Engineer: Here are the target and the 73-residue minibinder that serves as the starting design.

Target, a thioesterase from Dermabacteraceae: MPSYRLHVPIGALHAGCSPSDVLEQAVLALGTLHVVEQHEVEAPLVAGRRVGRVALRFAVDATTRAAEDAAARHGLAVVIEFLEDTVASIGPDSAVVLPRGEGGRFRPIPATTSR

Starting binder: DNDENEPINVTKAAKFVYELLRERGVDPDRVTREELIRLLREKGSRRARRIARHLEREDDWLILFIMSLVRAQ

This is the structural model for those sequences.
Amino acid sequence: MPSYRLHVPIGALHAGCSPSDVLEQAVLALGTLHVVEQHEVEAPLVAGRRVGRVALRFAVDATTRAAEDAAARHGLAVVIEFLEDTVASIGPDSAVVLPRGEGGRFRPIPATTSR
Amino acid sequence: DNDENEPINVTKAAKFVYELLRERGVDPDRVTREELIRLLREKGSRRARRIARHLEREDDWLILFIMSLVRAQ
């Protein structure tokens, strides 16, 4: 049962919303699909600037790797859409990352199935 | 140098700051960046010094993010 993380960068907050609101809404959104195992706010460097992000951890139970990755991508899309509807724009796009757990470390997979 | 390129764990920093402010009887809604840095330096632990360095080096966004999470405790 592989684990995944969602790294969702926070862009502009909607009026009256705070970073804690973004975290809370992200956990609620992902929680409609999966048990959220960990949730944090982090601040990585992106192109030399600190960008706040929500980092969520969850596991997916499916029959194939392709089905597991598809479920994780769906979870990411659901979280992004919900956050944009409620609390904050999401960006920059280059900082949206979907790590998959492999052998005790996490490595990114494509966040979408585009070519 | 390399630790400055790593993500800052804002959630863990906020948990630490929450406990520090409670210990010192300081109102989270009234603390300034400079006062928080001073309190962290007086605490003196490795984690406190690391958070103080981040607050010294980063723009006002970091204290905004930390204190948003502190208030949500």
């Amino acid at each position: 049962m592989p684990s995944y993380r969602l790294h969702v960068p926070i862009g502009a907050l909607h009026a009256g919303c705070s970073p804690s609101d973004v975290l809370e809404q992200a956990v609620l959104a992902l929680g409609t699909l999966h048990v959220v195992e960990q949730h944090e706010v982090e601040a990585p460097l992106v192109a030399g600037r600190r960008v706040g992000r929500v980092a969520l951890r969850f596991a997916v139970d499916a029959t194939t790797r392709a089905a597991e990755d598809a479920a994780a991508r769906h979870g990411l899309a659901v979280v992004i859409e919900f956050l944009e509807d409620t609390v904050a724009s999401i960006g920059p796009d280059s900082a949206v990352v979907l790590p998959r757990g492999e052998g005790g470390r996490f490595r990114p997979i494509p966040a979408t199935t585009s070519r | 140098d390399n630790d400055e390129n790593e993500p800052i764990n804002v959630t863990k920093a906020a948990k630490f700051v929450y406990e520090l402010l409670r210990e010192r009887g300081v109102d989270p809604d009234r603390v300034t960046r400079e006062e928080l840095i001073r309190l962290l330096r007086e605490k003196g632990s490795r984690r406190a010094r690391r958070i103080a360095r981040h607050l010294e080096r980063e723009d006002d966004w970091l204290i905004l993010f930390i204190m948003s999470l502190v208030r949500a405790q």

How does the binder sit?

Analyst: The structures and binding effects here are all computed, not measured. Binder Ile8, Val10 and Thr11 make backbone hydrogen bonds with target Val41 and Ala43, at the end of a strand. On the binder's fourth helix, Trp61, Phe65, Ser68 and Leu69 lie across a mostly nonpolar surface that includes target Ile10, Pro19, Ser20, Val41 and Ala43. The binder's N-terminal loop runs past target Pro44, Leu45 and Arg50.

Engineer: Binder Leu69 rests against target Ser20 and Val41. Is the interaction likely to be reinforced by L69F?

Analyst: Yes, likely reinforced, and this design becomes the parent. Phe69 keeps those contacts and also reaches target Pro19 and Leu23, so the larger ring probably covers more nonpolar surface. Elsewhere, binder Lys12 gains a salt bridge with target Glu40.

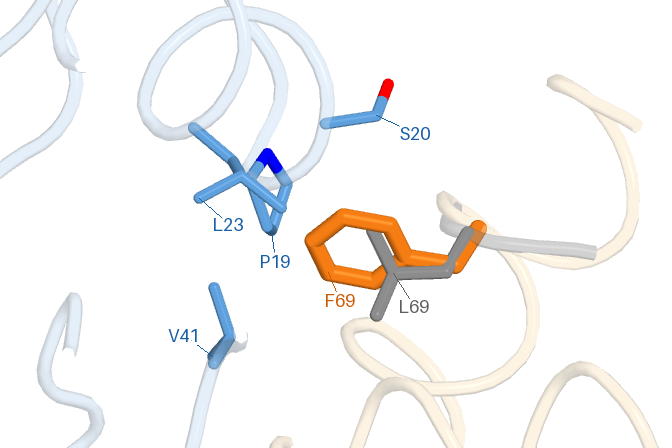
L69F beside target Pro19, Ser20, Leu23 and Val41, with the old side chain gray, the new one orange and target residues blue. The close-ups each come from a single predicted structure, whose polar contacts are dashed; the description keeps to bonds found in a majority of the models.

Engineer: Glu4, in the binder's N-terminal loop, hydrogen-bonds through its backbone to target Arg50. E4G: good idea or bad idea for binding?

Analyst: Neither, really. Predicted binding holds steady, so the parent stays. Gly4 only grazes target Leu45 and Arg50, which suggests that hydrogen bond contributes little.

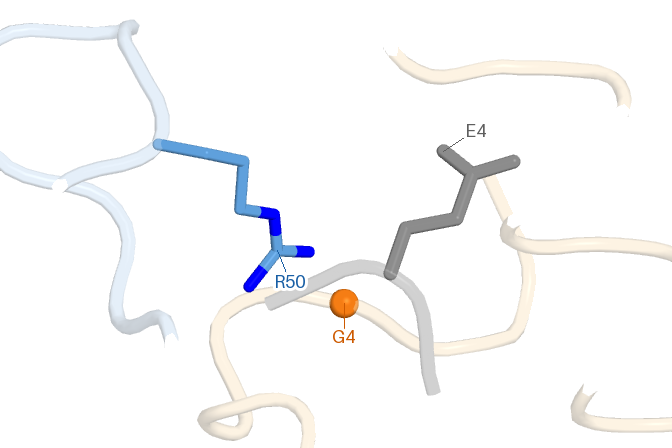
E4G near target Arg50.

Engineer: On the binder's fourth helix, Ile63 has no consistent target contact, while Phe65 now touches target Ile10, Pro19 and Val41. Would it bind better or worse after I63F/F65W?

Analyst: Better, by prediction, and both edits carry forward into the new parent. Trp65 keeps those partners and adds target Gly52, whose lack of a side chain may leave room for the broad indole. Phe63 still makes no lasting contact. Trp65 is the more obvious explanation, but the edits aren't separated.

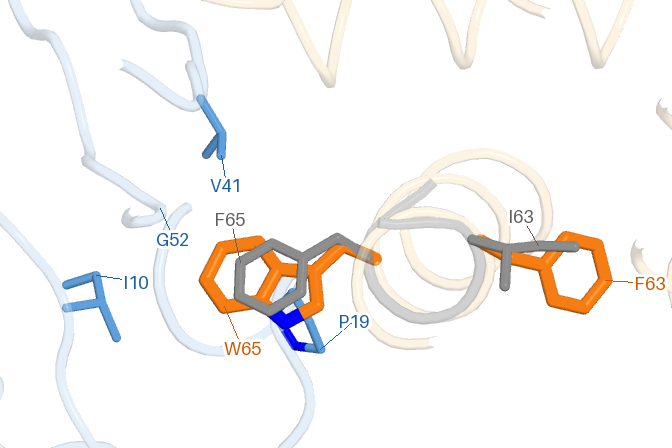
I63F/F65W with target Ile10, Pro19, Val41 and Gly52.

Engineer: Binder Glu6 also has a backbone hydrogen bond to target Arg50. Is E6Q likely to strengthen the interaction?

Analyst: No, it's likely left as is, and the parent stands. Gln6 makes the same bond, which doesn't require a charged side chain.

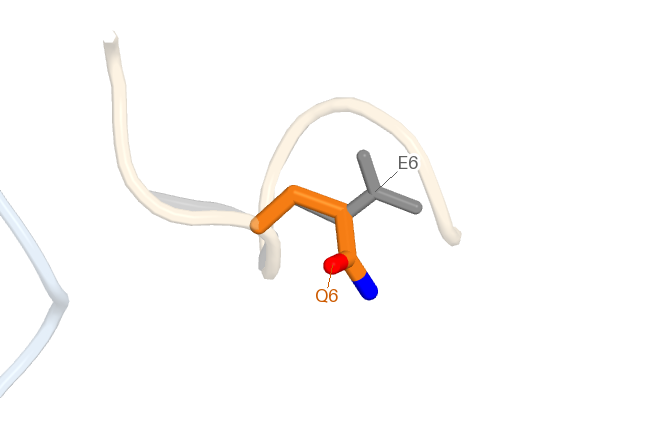
E6Q, with no target residue close enough to draw.

Engineer: Binder Ser68 sits against target Pro19 and hydrogen-bonds to Ser20, including its backbone. Is S68A a good idea or a bad one?

Analyst: Neither. Modelled binding is about level, so Ser68 stays. Ala68 keeps the Pro19 contact but loses the hydrogen bonds. They may be worth little more than the bonds those groups would make with water.

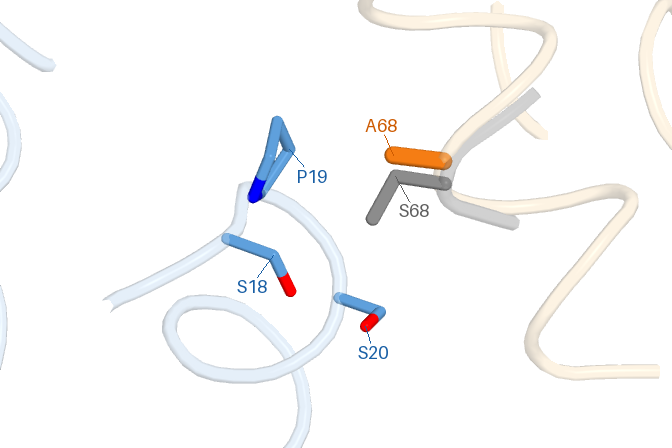
S68A beside target Ser18, Pro19 and Ser20.

Engineer: Binder Glu6 has that backbone bond to target Arg50, and binder Asn9 hydrogen-bonds to target Glu40. Better or worse after E6W/N9R?

Analyst: Neither, it should be similar, and the parent is unchanged. Trp6 keeps the backbone bond. Arg9 forms no salt bridge with Glu40 and merely brushes target Val41. Binder Thr11 picks up a hydrogen bond to Glu40, perhaps making up for Asn9.

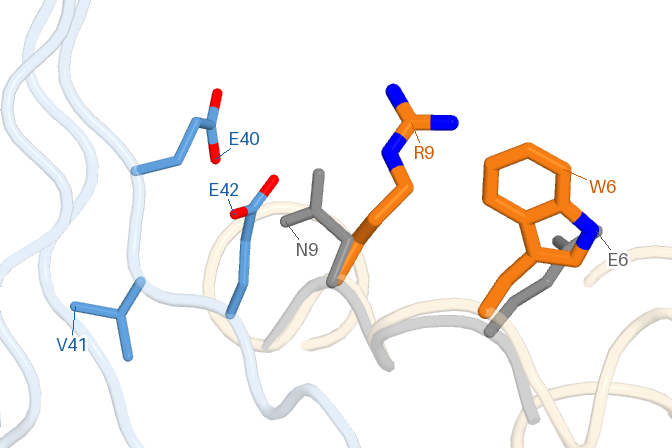
E6W/N9R with target Glu40, Val41 and Glu42.

Engineer: Take N9V/F69L, replacing binder Asn9, bonded to target Glu40, and Phe69, which covers target Pro19, Ser20, Leu23 and Val41. Is that likely to reinforce the interaction?

Analyst: No, it's likely undermined, so the parent stays. Leu69 loses Pro19 and Leu23. Val9 touches Glu40 without a hydrogen bond, and binder Lys12 loses its salt bridge there. Since L69F helps on its own, reversing it is the probable cause, though N9V may contribute.

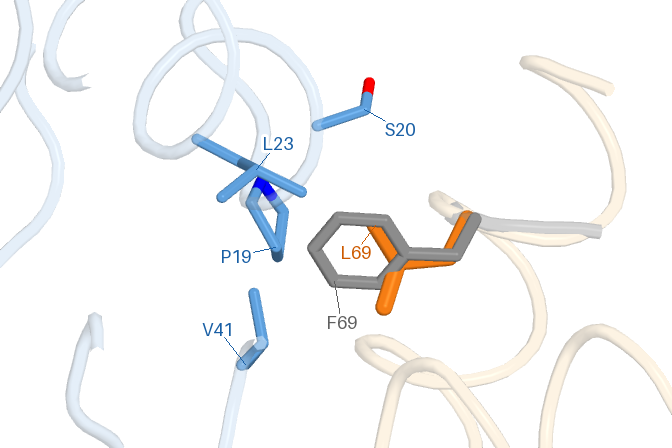
F69L with target Pro19, Ser20, Leu23 and Val41.

Engineer: Tyr18, on the binder's first helix, has no regular contact with the target. Binder Trp65 lies on target Ile10, Pro19, Val41 and Gly52. Y18V/W65R: good or bad for binding?

Analyst: Bad; predicted binding drops sharply, and neither edit is kept. No reliable bound arrangement emerges, so there are no new contacts to read. Arginine would bring a charge onto a nonpolar patch with little to compensate it. Losing Tyr18 might also disturb the binder's fold.

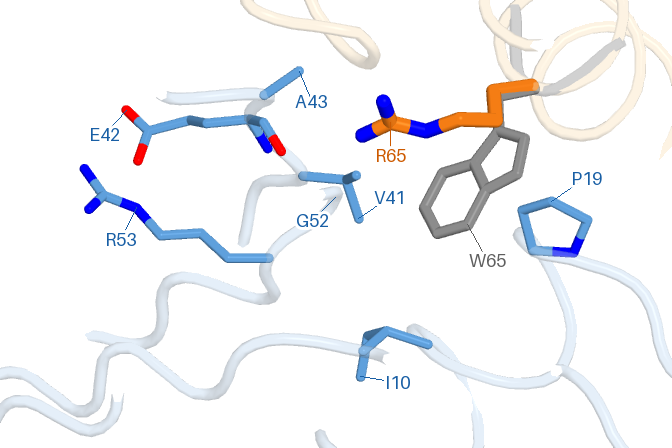
W65R, overlaid on the parent's pose, with target Ile10, Pro19, Val41 and Gly52 among the residues drawn.

Engineer: In the binder's loop, Ile8 pairs its backbone with target Ala43 and leans on Arg50. Would binding be better or worse after I8F?

Analyst: Neither, it's expected to be similar, and Ile8 stays. Phe8 keeps the backbone pairing but loses the Arg50 contact, and binder Trp61 comes away from Ala43. The backbone seems to matter more here than the exact side chain.

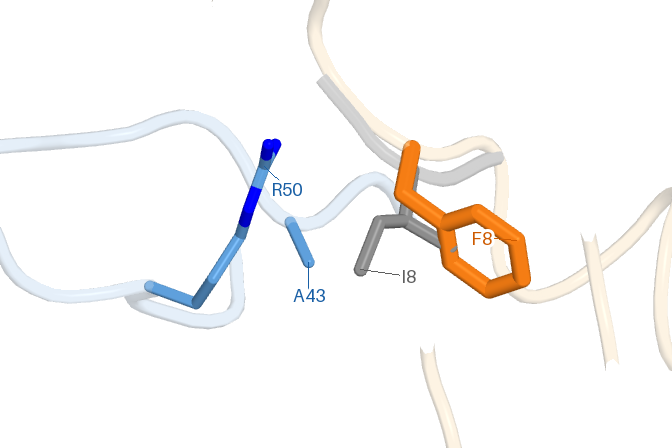
I8F beside target Ala43 and Arg50.

Engineer: Ala72, at the end of the binder's fourth helix, only skims target Ser20. Is A72S likely to reinforce the interaction?

Analyst: No, likely no change, and the parent stands. Ser72 is just as peripheral, and its hydroxyl gains no hydrogen bond to the target.

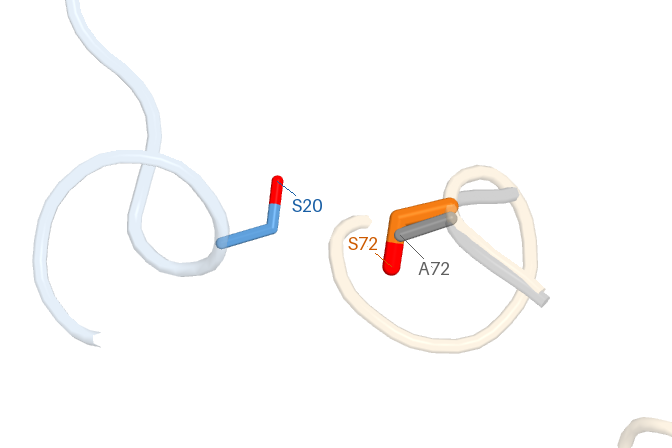
A72S near target Ser20.

Engineer: Back to binder Glu4 and its backbone bond to target Arg50. Good idea or bad idea to make it E4L?

Analyst: Neither, really. Computed binding holds, and Glu4 stays. Leu4 retains the bond. With glycine tolerated too, this position appears to ask little of its side chain.

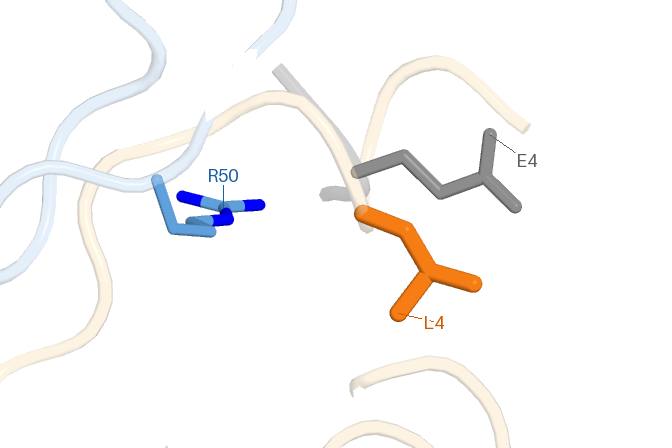
E4L near target Arg50.

Engineer: Binder Asn5 hardly reaches target Leu45 and Arg50, while binder Lys12 has the salt bridge to target Glu40. Better or worse with N5L/K12H?

Analyst: It should be about the same, so neither is adopted. Leu5 remains marginal, and His12 replaces the salt bridge with a hydrogen bond to Glu40. A polar partner may be enough there.

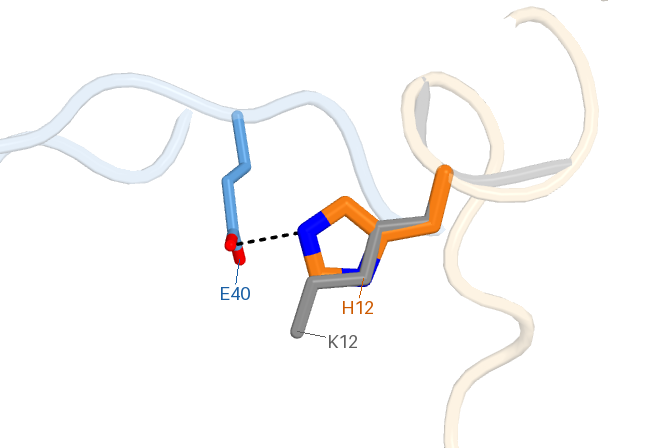
K12H beside target Glu40.

Engineer: Binder Pro7 rests on target Pro44. Val10, on the binder's first helix, touches target Val41 and Glu42 and pairs backbones with Val41. Is P7E/V10I likely to strengthen the interaction?

Analyst: No, it's likely left as is, and so is the parent. Glu7 forms a salt bridge with target Arg53 but sits near the like-charged Glu42, so attraction and repulsion may cancel. Binder Ile10 keeps the backbone pairing and extends to target Ala43, with no evident net gain.

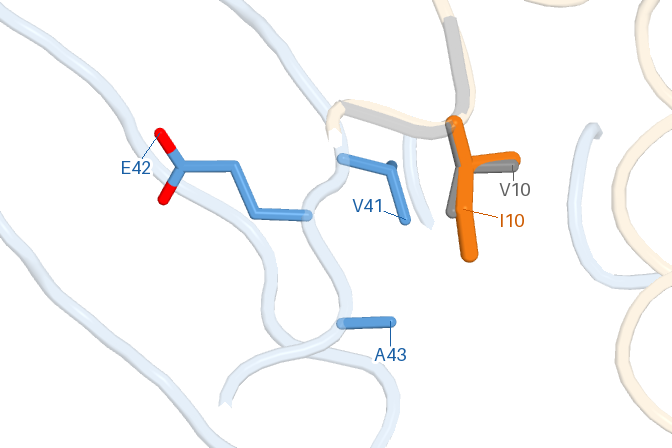
V10I with target Val41, Glu42 and Ala43.

Engineer: What about N5M/P7I, replacing binder Asn5, at the fringe of target Leu45 and Arg50, and Pro7, against target Pro44? Good or bad?

Analyst: Neither. Predicted affinity is steady, and the parent remains. Met5 just grazes Arg50, while Ile7 touches target Glu42 as well as Pro44. Such loop contacts may be too exposed to add much.

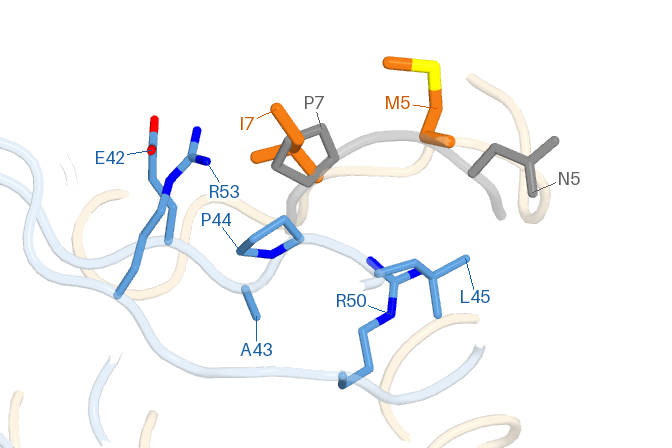
N5M/P7I with target Glu42, Pro44, Leu45 and Arg50 among the residues drawn.

Engineer: Binder Asn9 bonds to target Glu40, and binder Trp65 covers target Ile10, Pro19, Val41 and Gly52. Would it bind better or worse after N9D/W65R?

Analyst: Much worse, the prediction says, with no dependable pose, so both edits are dropped. Asp9 could repel Glu40, but W65R is the edit shared with the earlier large loss. That points toward the missing ring and the added charge at position 65.

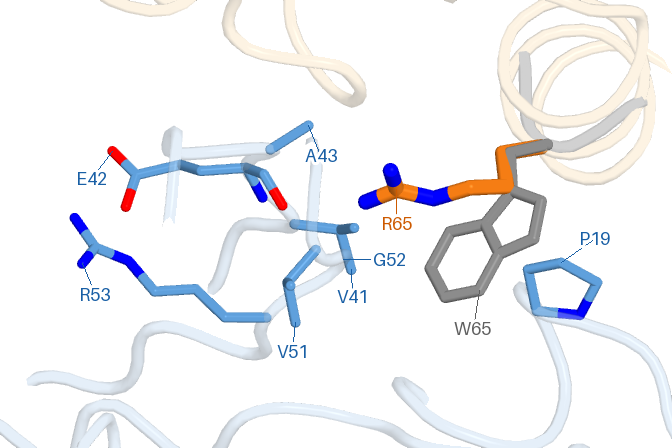
W65R, superposed on the parent's pose, near target Pro19, Val41, Gly52 and Arg53.

Engineer: Asp3, near the binder's N-terminus, makes only glancing contact with target Arg50. Is the interaction likely to be reinforced by D3Y?

Analyst: No, likely unchanged, and Asp3 stays. Tyr3 finds no stable contact, so its ring apparently has nothing to settle against.

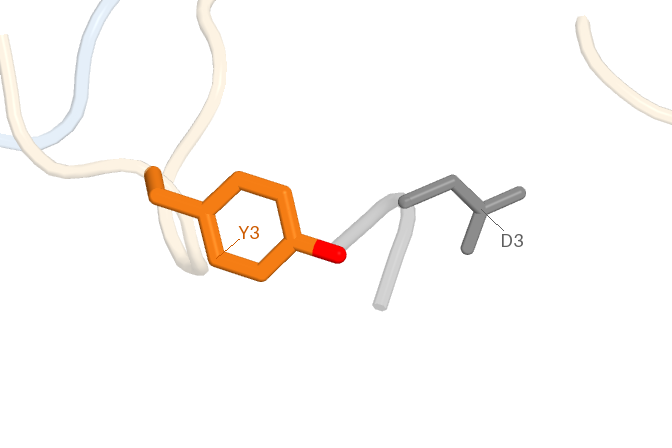
D3Y, with the parent overlaid on the new pose and no target residue near enough to draw.

Engineer: Together, binder Trp65 and Phe69 span target Ile10, Pro19, Ser20, Leu23, Val41 and Gly52. W65R/F69E: good idea or bad idea?

Analyst: Bad idea; expected binding falls steeply, and the parent stays. The complex has no trustworthy pose. Arginine and glutamate could pair one helical turn apart, but they would presumably be poor substitutes for aromatic rings on this surface. Every design with W65R fares far worse, though it always comes with another edit.

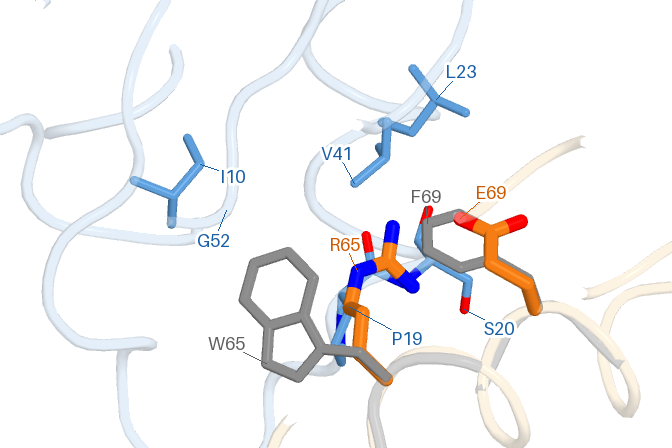
W65R/F69E, placed on the parent's pose, with target Ile10, Pro19, Ser20, Leu23, Val41 and Gly52.

Engineer: Binder Val10 sits on target Val41 and Glu42, with its backbone bonded to Val41. Glu58, in a binder loop, lies against target Arg50 and forms a salt bridge with it. Better or worse after V10D/E58M?

Analyst: Far worse, by prediction, and neither edit is kept. Again no convincing pose appears. Asp10 would put a negative charge by nonpolar Val41 and acidic Glu42, whereas isoleucine is tolerated there. Met58 can't make the salt bridge. Either or both could be responsible.

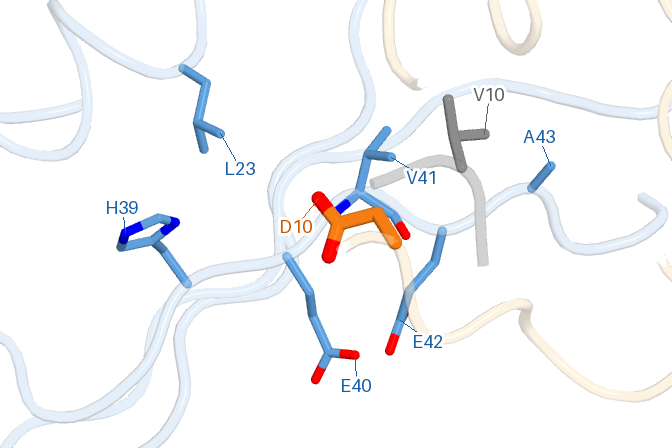
V10D with target Leu23, Glu40, Val41, Glu42 and Ala43 among the residues drawn.

Engineer: Binder Asn5 is at the edge of target Leu45 and Arg50, and binder Ala72 at the edge of target Ser20. Is N5I/A72T likely to reinforce the interaction?

Analyst: No, it's likely left as is, and the parent holds. Ile5 settles on Leu45 and binder Asp3 gains a backbone bond to Arg50, while Thr72 stays peripheral. Once more, extra contacts from this loop seem to count for little.

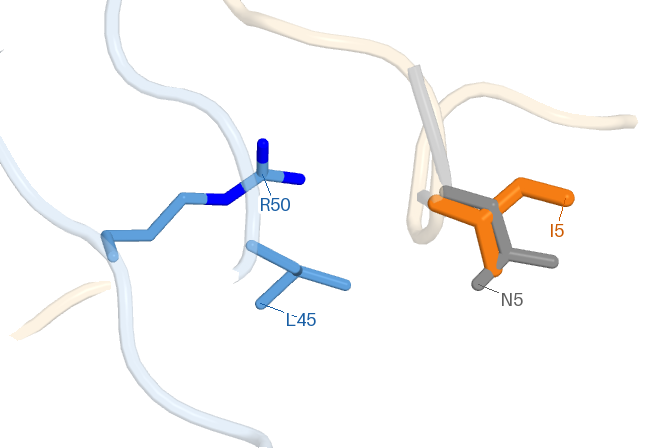
N5I near target Leu45 and Arg50.

Engineer: Which design is best overall, and what does this target want from a binder?

Analyst: The one carrying I63F/F65W/L69F. It is predicted to bind far better than the start, with a confidently modelled interface.

Final binder: DNDENEPINVTKAAKFVYELLRERGVDPDRVTREELIRLLREKGSRRARRIARHLEREDDWLFLWIMSFVRAQ

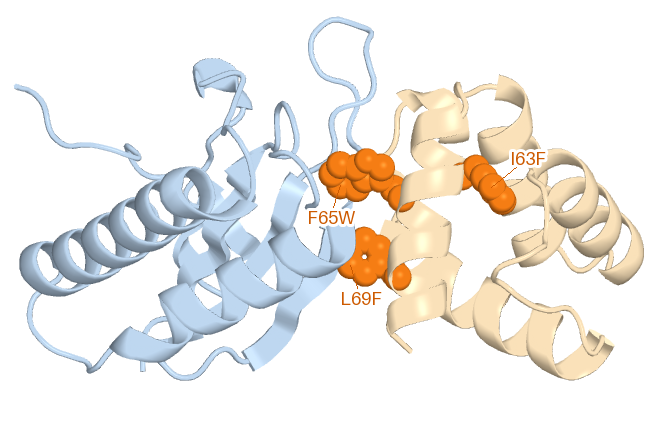
The whole final complex, with the target pale blue, the binder pale orange and the side chains that differ from the start as orange spheres.

Analyst: The predictions favor large aromatic side chains on the binder's fourth helix: phenylalanine at 69, over target Pro19, Leu23 and Val41, and tryptophan at 65, reaching target Ile10 and Gly52. Only Phe69 shows its benefit alone, and Phe63 comes along with Trp65 without a clear role.

They also favor keeping the backbone pairing of binder residues 8, 10 and 11 with target Val41 and Ala43, with valine or isoleucine at binder position 10. Binder Trp61 and Glu58, both against target Arg50, are sensible to retain, although Trp61 is never varied and Glu58 never alone.

Binder positions 3 to 7, 68 and 72 tolerate the substitutions tried without predicted gain. What to avoid, on these predictions, is shrinking Phe69 back to leucine or placing charge at binder positions 10, 65 or 69, where the target offers mostly nonpolar surface.